The target is a proteic killer suppression protein from Actinomycetes, or possibly one domain of it, and the binder is a nanobody.

Target sequence: MRLRYSSRQLEKECTDERGMKRRRGALAAKLRLRVNALEVAESMTDLQAVDPLGKWHPLTADRAGRWAGRLSANWRLIVEPAGDEPGMVTALVIDIEDYH

Starting nanobody: EVQLVESGGGLVQAGESLRLSCAASGSIANVKGVGWYRQPPGKQREGVAAIVRGDDALYAESVKGRFAISKANAKNTVYLQMNSLRPEDTAVYYCKVLRGDTNYWGQGTQVTVSS

This is the structural model for those sequences.
Amino acid sequence: MRLRYSSRQLEKECTDERGMKRRRGALAAKLRLRVNALEVAESMTDLQAVDPLGKWHPLTADRAGRWAGRLSANWRLIVEPAGDEPGMVTALVIDIEDYH
Amino acid sequence: EVQLVESGGGLVQAGESLRLSCAASGSIANVKGVGWYRQPPGKQREGVAAIVRGDDALYAESVKGRFAISKANAKNTVYLQMNSLRPEDTAVYYCKVLRGDTNYWGQGTQVTVSS
Repeated sequence: MRLRYSSRQLEKECTDERGMKRRRGALAAKLRLRVNALEVAESMTDLQAVDPLGKWHPLTADRAGRWAGRLSANWRLIVEPAGDEPGMVTALVIDIEDYH
Repeated sequence: EVQLVESGGGLVQAGESLRLSCAASGSIANVKGVGWYRQPPGKQREGVAAIVRGDDALYAESVKGRFAISKANAKNTVYLQMNSLRPEDTAVYYCKVLRGDTNYWGQGTQVTVSS
């Protein structure tokens, strides 16, 4: 999927491996795997199949349309896929959040 | 534009191995990802394995531990080593390359695993 980011800081965390390690420490390796899997996947269903360790699942209620991927026991990567032009699905990377 | 040609498919018995090759007409060194997909009879195409940026490999749960994806950048070739084949692995196997924002697909190679 084509990725967009909700903030410049989040984009740096997800695209710059040295900055990712500096800012996210122990989460950096998992964050890289989740982000790279998002880039190559063609849909959220495809992502669930090729990145099972991500434990990707849809969110509900006021967060409907968003999905969470696992970074650790407590931390998640939050994304929102956008249905748009034929041929390329876009995903908005929204946040890295503590699930506690 | 990148053209992809798969080869190495065939008919094998359960428990045997096959190695698929995907020859690319252009460089695959700096792509966002390379991967293998399969379409079982009467089903939709599904992801099997991918090499993503940073050379990490991702696998579908059903093939993890049995299949291995690799690429040889000098040969512009992607491989899928398929071990311990099962009848449910029967499908047309497709190579994919994601270069920039464009997915390039091969025409597929048939893999048939008999019991």

Residues are numbered sequentially along each chain, not by an antibody scheme. The site is mostly helical. One stretch of the target presents Arg32, Leu33, Asn36, Ala37, Glu39 and Val40, followed by Glu42 in a loop. Another offers Asp46, Ala49, Val50 and Pro52, with Asp51 in a loop, while Arg2 sits in a strand. The nanobody meets this surface with its CDR2 and CDR3 loops and some framework residues.

Every structure and every effect on binding here comes from computation, not experiment. Each trial mutates the parent, meaning the best design so far, and is compared with it.

## Trial 1: CDR2

What would you expect from changing glycine 54 to phenylalanine and tyrosine 59 to glycine?

Result: Stronger predicted binding. Gly54 had no steady contact, whereas Phe54 lies against the target's Arg32. Tyr59 only grazed the target, but Gly59 forms a backbone-to-backbone hydrogen bond with its Val50, perhaps because losing the ring allows a closer approach. The binder's Leu98 also reaches the target's Val40. Either mutation could be responsible, and both carry forward.

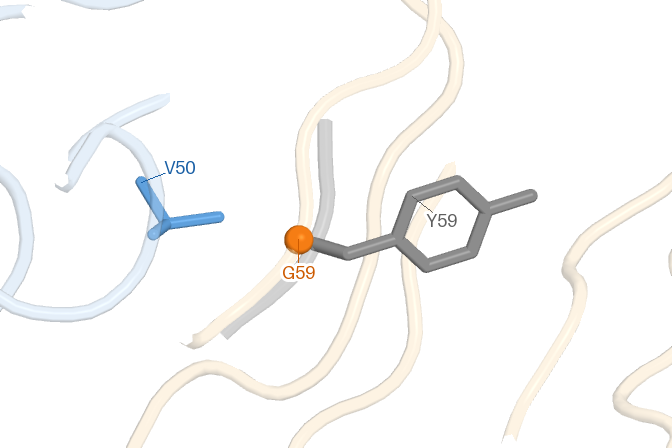
Tyrosine 59 to glycine beside the target's Val50, with the old side chain gray, the new one orange and target residues blue. These views use one predicted model apiece and draw its polar contacts as dashes; the discussion ignores those that don't recur across predictions.

## Trial 2: CDR2 and CDR3

How do leucine 58 to methionine, glycine 59 to isoleucine and leucine 98 to glutamate look for binding?

Result: Poor; predicted binding deteriorates sharply. Met58 extends from the target's Ala37 to Asn36 and Val40, but Ile59 loses the bond to Val50, and charged Glu98 abandons nonpolar Val40. The pose shifts, pulling the binder's Tyr37 off the target's Asp46.

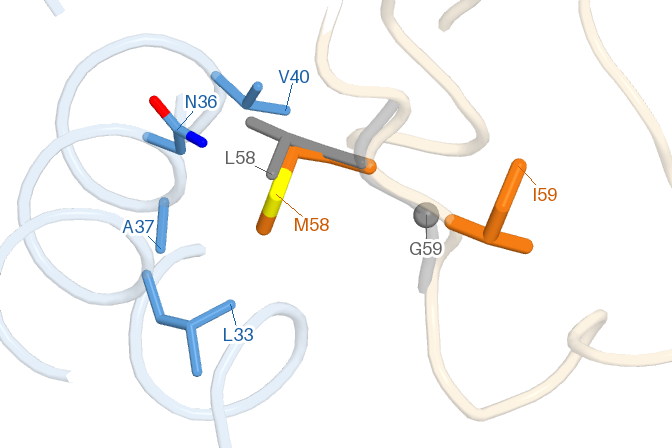
Leucine 58 to methionine and glycine 59 to isoleucine near the target's Leu33, Asn36, Ala37 and Val40, with the old binder laid onto the new pose.

## Trial 3: CDR2

With aspartate 56 to asparagine and leucine 58 to phenylalanine, would the complex be more or less stable?

Result: Far less stable, by prediction, with no reliable placement of the binder. Neutral asparagine cannot keep Asp56's salt bridge to the target's Arg32, and a rigid ring may not fit where Leu58 meets the target's Ala37.

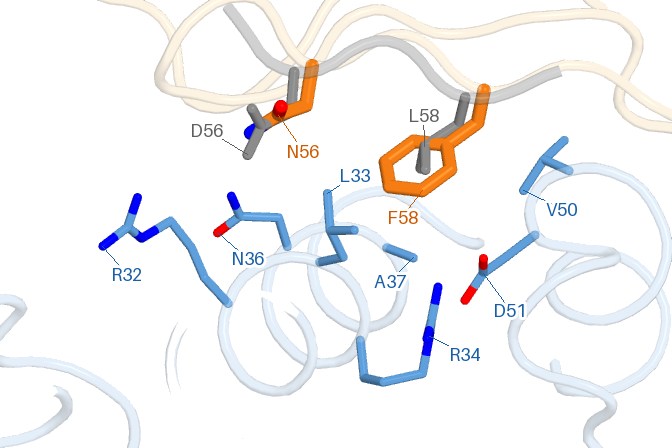
Leucine 58 to phenylalanine and aspartate 56 to asparagine near the target's Arg32, Leu33, Ala37 and Val50.

## Trial 4: CDR1 and CDR2

Do lysine 32 to arginine and glycine 59 to histidine damage binding?

Result: They do; predicted binding suffers badly, and the binder's position becomes uncertain. Its Lys32 only brushed the target's Glu39 and Val40, and arginine keeps the charge. Histidine may disturb the backbone bond to the target's Val50, though the mutations cannot be separated here.

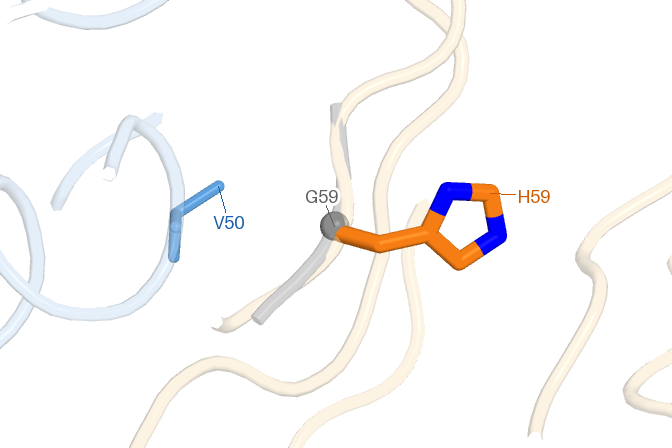
Glycine 59 to histidine beside the target's Val50.

## Trial 5: CDR2 and CDR3

Would a variant with phenylalanine 54 to isoleucine and lysine 96 to arginine beat the parent?

Result: Probably not; it is predicted to fall far short, with no dependable binding mode. Isoleucine lacks the flat face that Phe54 offers the target's Arg32. Lys96 hydrogen-bonds to the target's Val40 backbone and pairs with Glu42, an arrangement that arginine's broader tip may not reproduce.

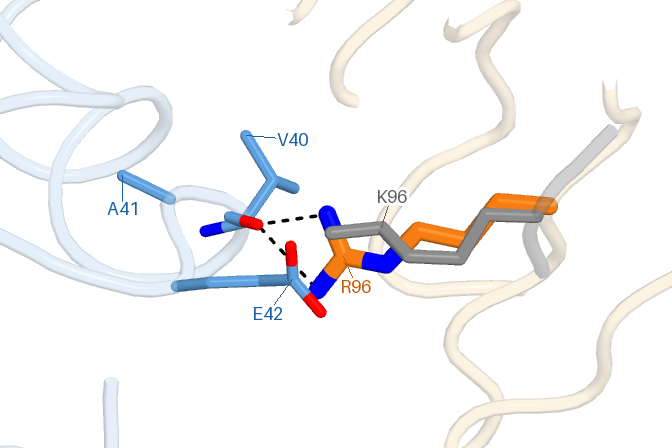
Lysine 96 to arginine near the target's Val40, Ala41 and Glu42.

## Trial 6: CDR2 and CDR3

What should we expect from leucine 58 to valine and lysine 96 to asparagine?

Result: Much weaker predicted binding, without a trustworthy pose. Both side chains get shorter. Valine may not reach the target's Ala37, and asparagine has no charge to offer its Glu42.

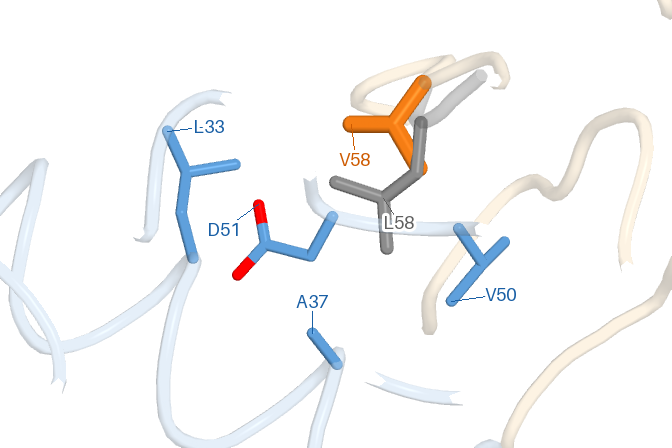
Leucine 58 to valine near the target's Leu33, Ala37, Val50 and Asp51, with the variant laid onto the parent's pose.

## Trial 7: CDR2 and CDR3

How does binding look with valine 52 to leucine and asparagine 103 to arginine?

Result: Promising; predicted binding improves. The longer Leu52 keeps the target's Asn36 and Val40 and adds Ala37. Asn103 hydrogen-bonded to the target's Glu42, whereas Arg103 rests against it, forms a salt bridge with it and bonds to the backbone of Glu39 and Ala41. The binder's Lys32 also pairs with Glu39. Fuller packing and better charge matching may both help, and this becomes the parent.

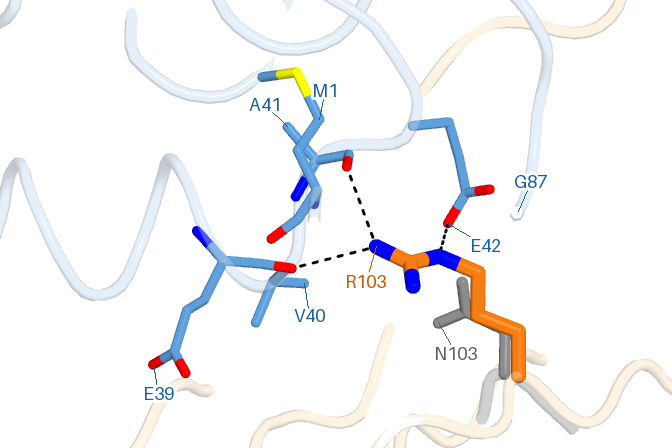
Asparagine 103 to arginine near the target's Glu39, Ala41 and Glu42.

## Trial 8: CDR2 and CDR3

Is the complex more or less stable with phenylalanine 54 to aspartate, glycine 59 to arginine and lysine 96 to tyrosine?

Result: Less stable in the model. Asp54 gains a salt bridge to the target's Arg32 and a hydrogen bond to Asn36. However, Arg59 loses the bond to Val50, and Tyr96 gives up lysine's links to Val40 and Glu42. The binder's Arg103 also loses its bonds to the target's backbone, so the losses seem to outweigh the gains.

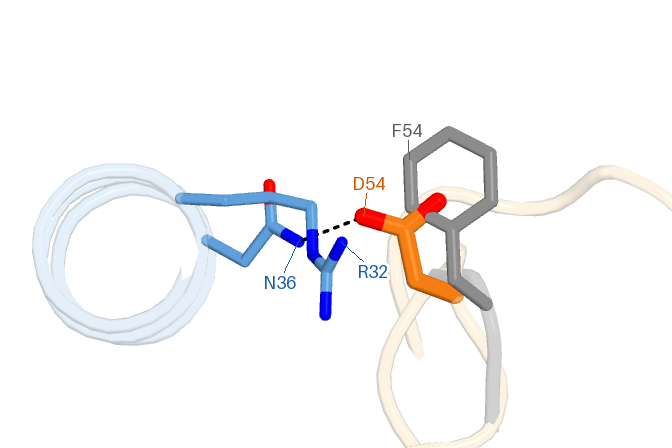
Phenylalanine 54 to aspartate beside the target's Arg32 and Asn36.

## Trial 9: CDR2

Does binding suffer from leucine 52 to arginine and glycine 59 to valine?

Result: It does, heavily, according to the prediction, which cannot place the binder with confidence. Arginine brings a long, charged side chain to the uncharged patch of the target's Asn36, Ala37 and Val40, a plausible mismatch. Valine's share is unclear.

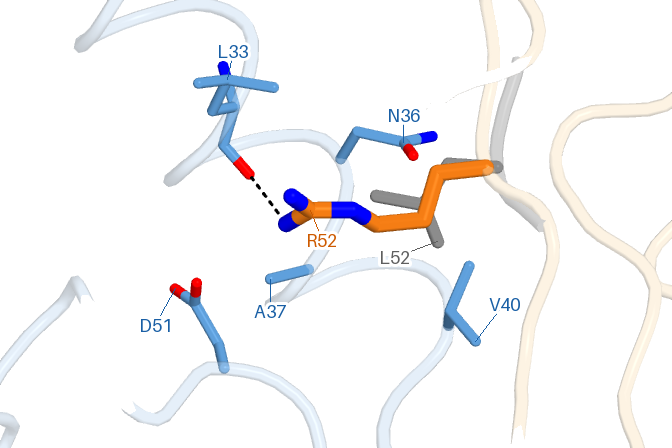
Leucine 52 to arginine near the target's Asn36, Ala37 and Val40.

## Trial 10: CDR1 and CDR2

If built, would a variant with glycine 33 to aspartate and leucine 58 to serine outdo the parent?

Result: Probably not; modelled binding is far weaker and the pose unresolved. Gly33 skimmed the target's Val40, an unwelcoming neighbor for a charge. Leu58 covered the target's Ala37, Val50 and Asp51, which small, polar serine is unlikely to manage.

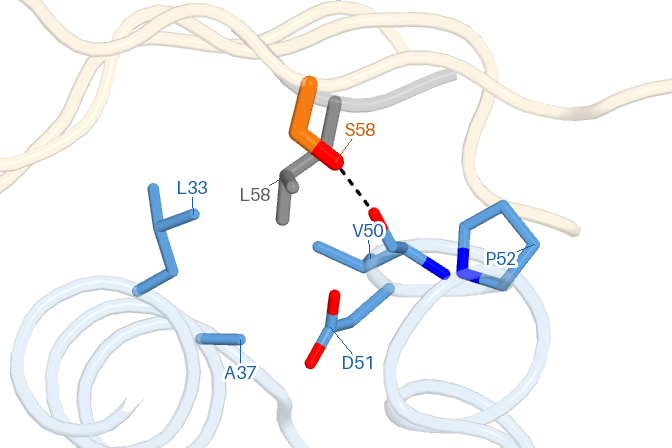
Leucine 58 to serine near the target's Ala37, Val50 and Asp51.

## Trial 11: CDR2 and CDR3

What would you expect from phenylalanine 54 to tyrosine and arginine 103 to leucine?

Result: Expect much weaker binding. Tyr54 keeps the contact with the target's Arg32. Leu103 still touches the target's Glu42 but cannot make arginine's salt bridge or hydrogen bonds, and the binder's Lys96 loses its own bridge to Glu42. That makes position 103 the likelier cause.

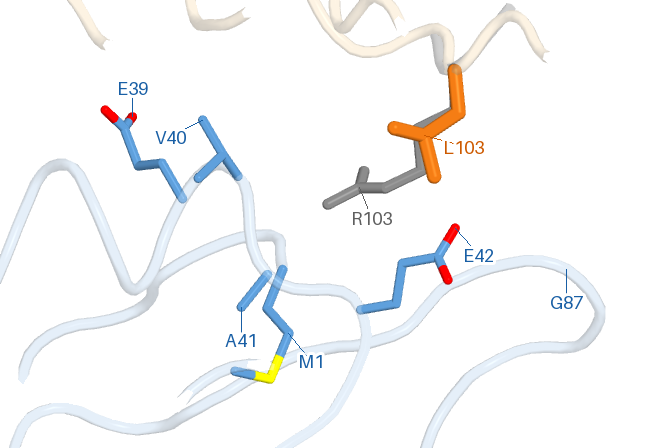
Arginine 103 to leucine near the target's Glu39, Ala41 and Glu42.

## Trial 12: CDR2 and CDR3

How do aspartate 56 to threonine and leucine 98 to phenylalanine look?

Result: Poor; computed binding drops steeply. Thr56 stays against the target's Leu33 but forfeits the salt bridge to Arg32. Phe98 keeps the target's Val40 and adds Glu39, yet the binder's nearby Asp101 loses its bridge to Arg2. The lost charge pairs may together explain the drop.

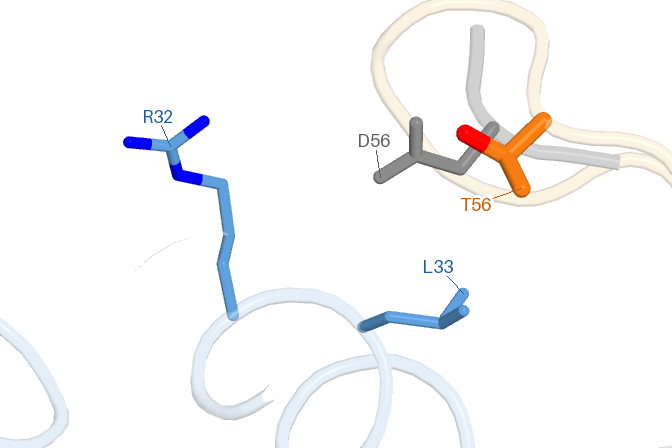
Aspartate 56 to threonine beside the target's Arg32 and Leu33.

## Trial 13: CDR2

Would arginine 53 to glycine, phenylalanine 54 to methionine and glycine 59 to glutamate make the complex more or less stable?

Result: Much less stable, as modelled, and no convincing pose emerges. Glycine removes the side chain that touched the target's Asn36 and paired with Glu39. Methionine replaces the ring against its Arg32, and glutamate puts a negative charge near Val50 and Asp51. Any of these could hurt.

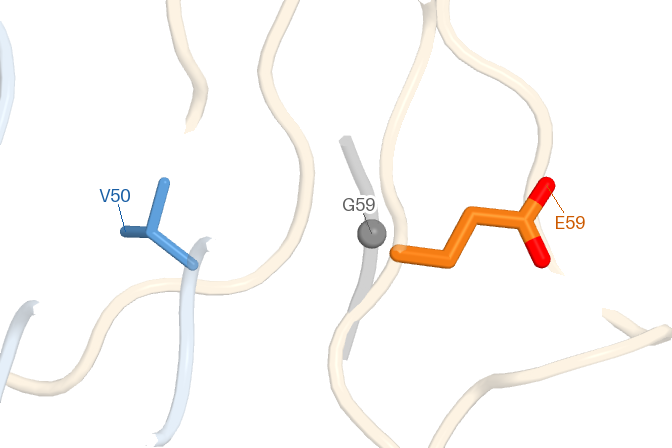
Glycine 59 to glutamate beside the target's Val50.

## Trial 14: CDR2

Do leucine 52 to isoleucine and leucine 58 to alanine harm binding?

Result: They do; predicted binding weakens. Ile52 touches the same target residues as leucine, but Ala58 makes no lasting contact. The loop also loses the links from its Arg53 to the target's Glu39 and from Gly59 to Val50, suggesting that Leu58 helps seat its neighbors.

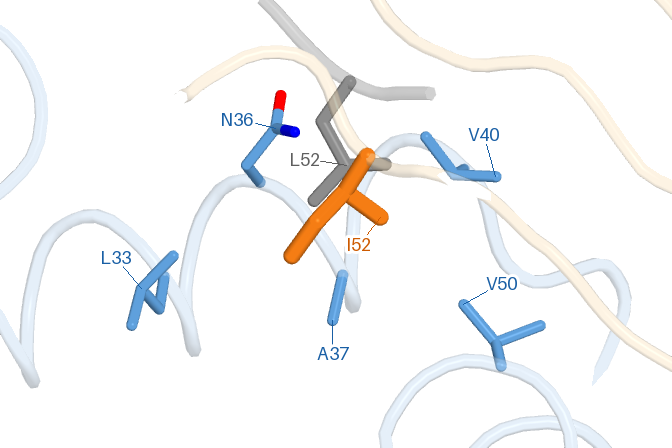
Leucine 52 to isoleucine near the target's Asn36, Ala37 and Val40.

## Trial 15: CDR2

Would a binder with aspartate 56 to tyrosine and glycine 59 to valine beat the parent?

Result: Probably not; they are predicted to be about even, so the parent stays. Tyr56 keeps the target's Leu33 but not the bridge to Arg32, and Val59 loses the bond to Val50. New backbone hydrogen bonds from the binder's residues 32 and 53 to the target's Asn36 may compensate. Neither lost interaction appears indispensable, which casts suspicion on Arg52 in trial 9.

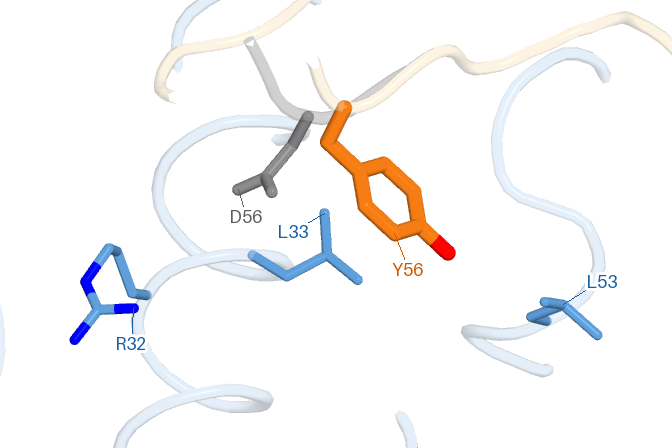
Aspartate 56 to tyrosine near the target's Arg32, Leu33 and Leu53.

## Trial 16: CDR1, CDR2 and CDR3

What should we expect from lysine 32 to arginine, alanine 57 to leucine and leucine 98 to asparagine?

Result: Expect stronger binding. The binder's Arg32 touches the target's Glu39 without lysine's salt bridge, Leu57 just reaches Leu33, and Asn98 keeps Val40. The binder's Arg53 gains a hydrogen bond to Asn36, while Arg103 trades the backbone of Glu39 and Ala41 for that of Gly87. These contacts do not clearly explain the gain. All three mutations enter the parent.

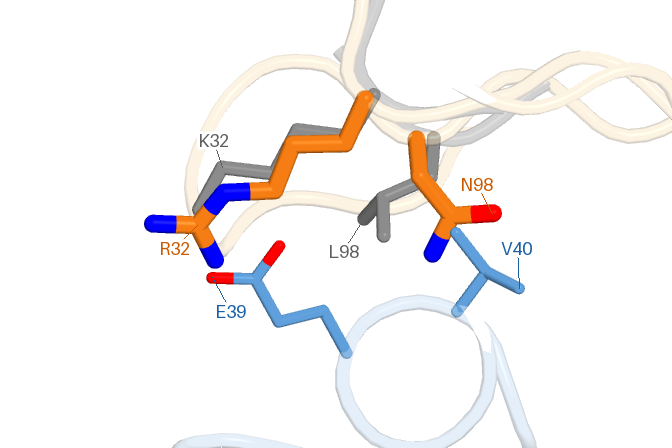
Lysine 32 to arginine and leucine 98 to asparagine near the target's Glu39 and Val40.

## Trial 17: CDR2 and CDR3

How does binding look with aspartate 56 to arginine, asparagine 98 to threonine and arginine 103 to aspartate?

Result: Very poor in the prediction, with no settled pose. Arg56 would face the target's Arg32, and Asp103 its Glu42, probably turning attraction into repulsion at both places. The effect of threonine beside the target's Val40 is unknown.

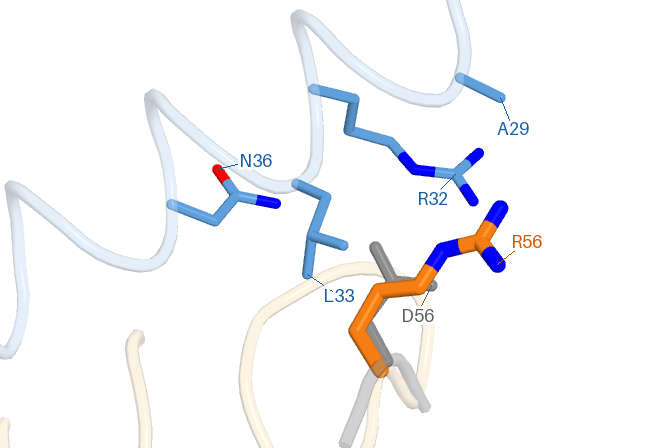
Aspartate 56 to arginine near the target's Arg32, Leu33 and Asn36, with the variant laid onto the parent's pose.

## Trial 18: CDR2

Is the complex more or less stable with aspartate 56 to proline and leucine 58 to methionine?

Result: Less stable, by prediction. Pro56 loses the bridge to the target's Arg32 and hardly meets Leu33, while flexible Met58 holds no steady contact. As in trial 2, which also had Met58, the pose shifts and the binder's Tyr37 leaves the target's Asp46, hinting that leucine helps fix the orientation.

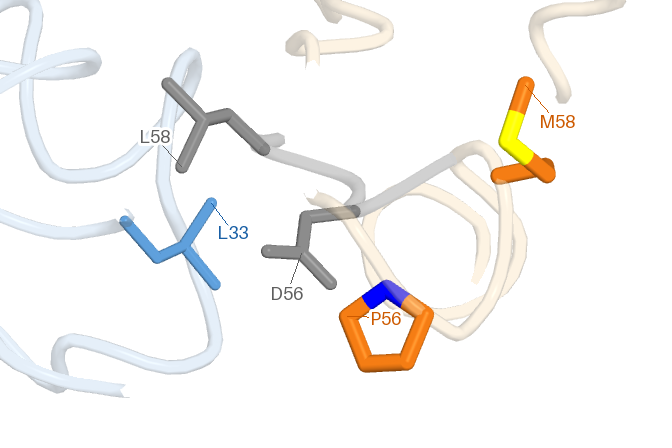
Leucine 58 to methionine and aspartate 56 to proline near the target's Leu33, with the old binder laid onto the new pose.

## Trial 19: CDR1 and CDR2

Do arginine 32 to lysine and glycine 59 to tyrosine damage binding?

Result: They do; modelled binding suffers. Both restore starting residues. Lys32 regains its salt bridge to the target's Glu39, but Tyr59 loses the backbone bond to Val50. With no other contacts changing to compensate, that loss is a plausible cause.

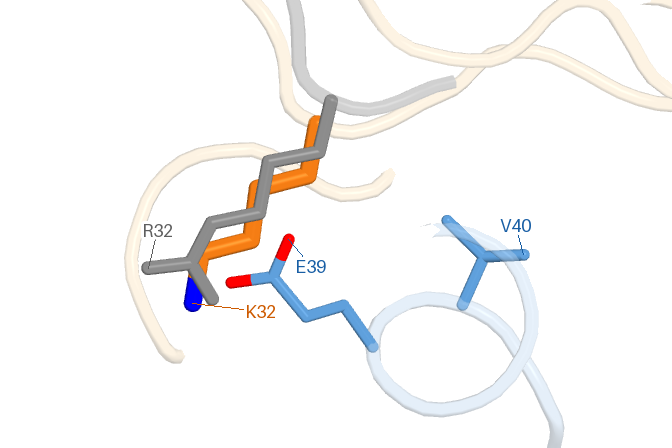
Arginine 32 to lysine near the target's Glu39 and Val40.

## The best design

The best design comes from trial 16. It combines the mutations of trials 1, 7 and 16, has a confidently modelled interface and is predicted to bind far better than the start.

Final nanobody: EVQLVESGGGLVQAGESLRLSCAASGSIANVRGVGWYRQPPGKQREGVAAILRFDDLLGAESVKGRFAISKANAKNTVYLQMNSLRPEDTAVYYCKVNRGDTRYWGQGTQVTVSS

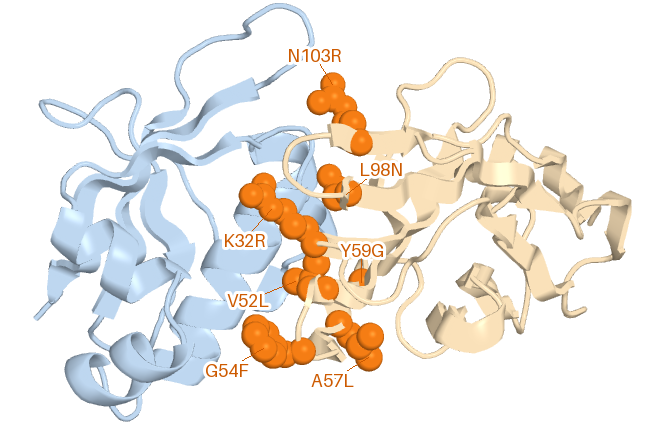
The final complex, with the target pale blue, the binder pale orange and side chains that differ from the start shown as orange spheres.

## What this target wants

Mutations always came in groups, so single-position lessons are inferences. At the center, the predictions favor leucine at binder positions 52 and 58, covering the target's Ala37, Val40 and Val50. Every variant replacing Leu58 fares worse, whether the substitute is smaller, aromatic or more flexible. They also favor Phe54 against the target's Arg32 and Glu17, and Gly59 for the backbone bond to Val50, although valine is tolerated there alongside Tyr56.

Around that center, they favor matched charges: the binder's Lys96 and Arg103 at Glu42, Arg53 at Glu39, Asp101 at Arg2, and Asp56 at Arg32, where tyrosine is a possible alternative. Framework Tyr37 and Trp105, never mutated, support the interface at the target's Asp46 and Glu42. The case for the binder's Arg32, Leu57 and Asn98 individually is less clear.

The predictions argue against charge on the nonpolar center, like charges facing each other, and replacing Lys96 or Arg103. A new salt bridge is not enough when established contacts are lost with it.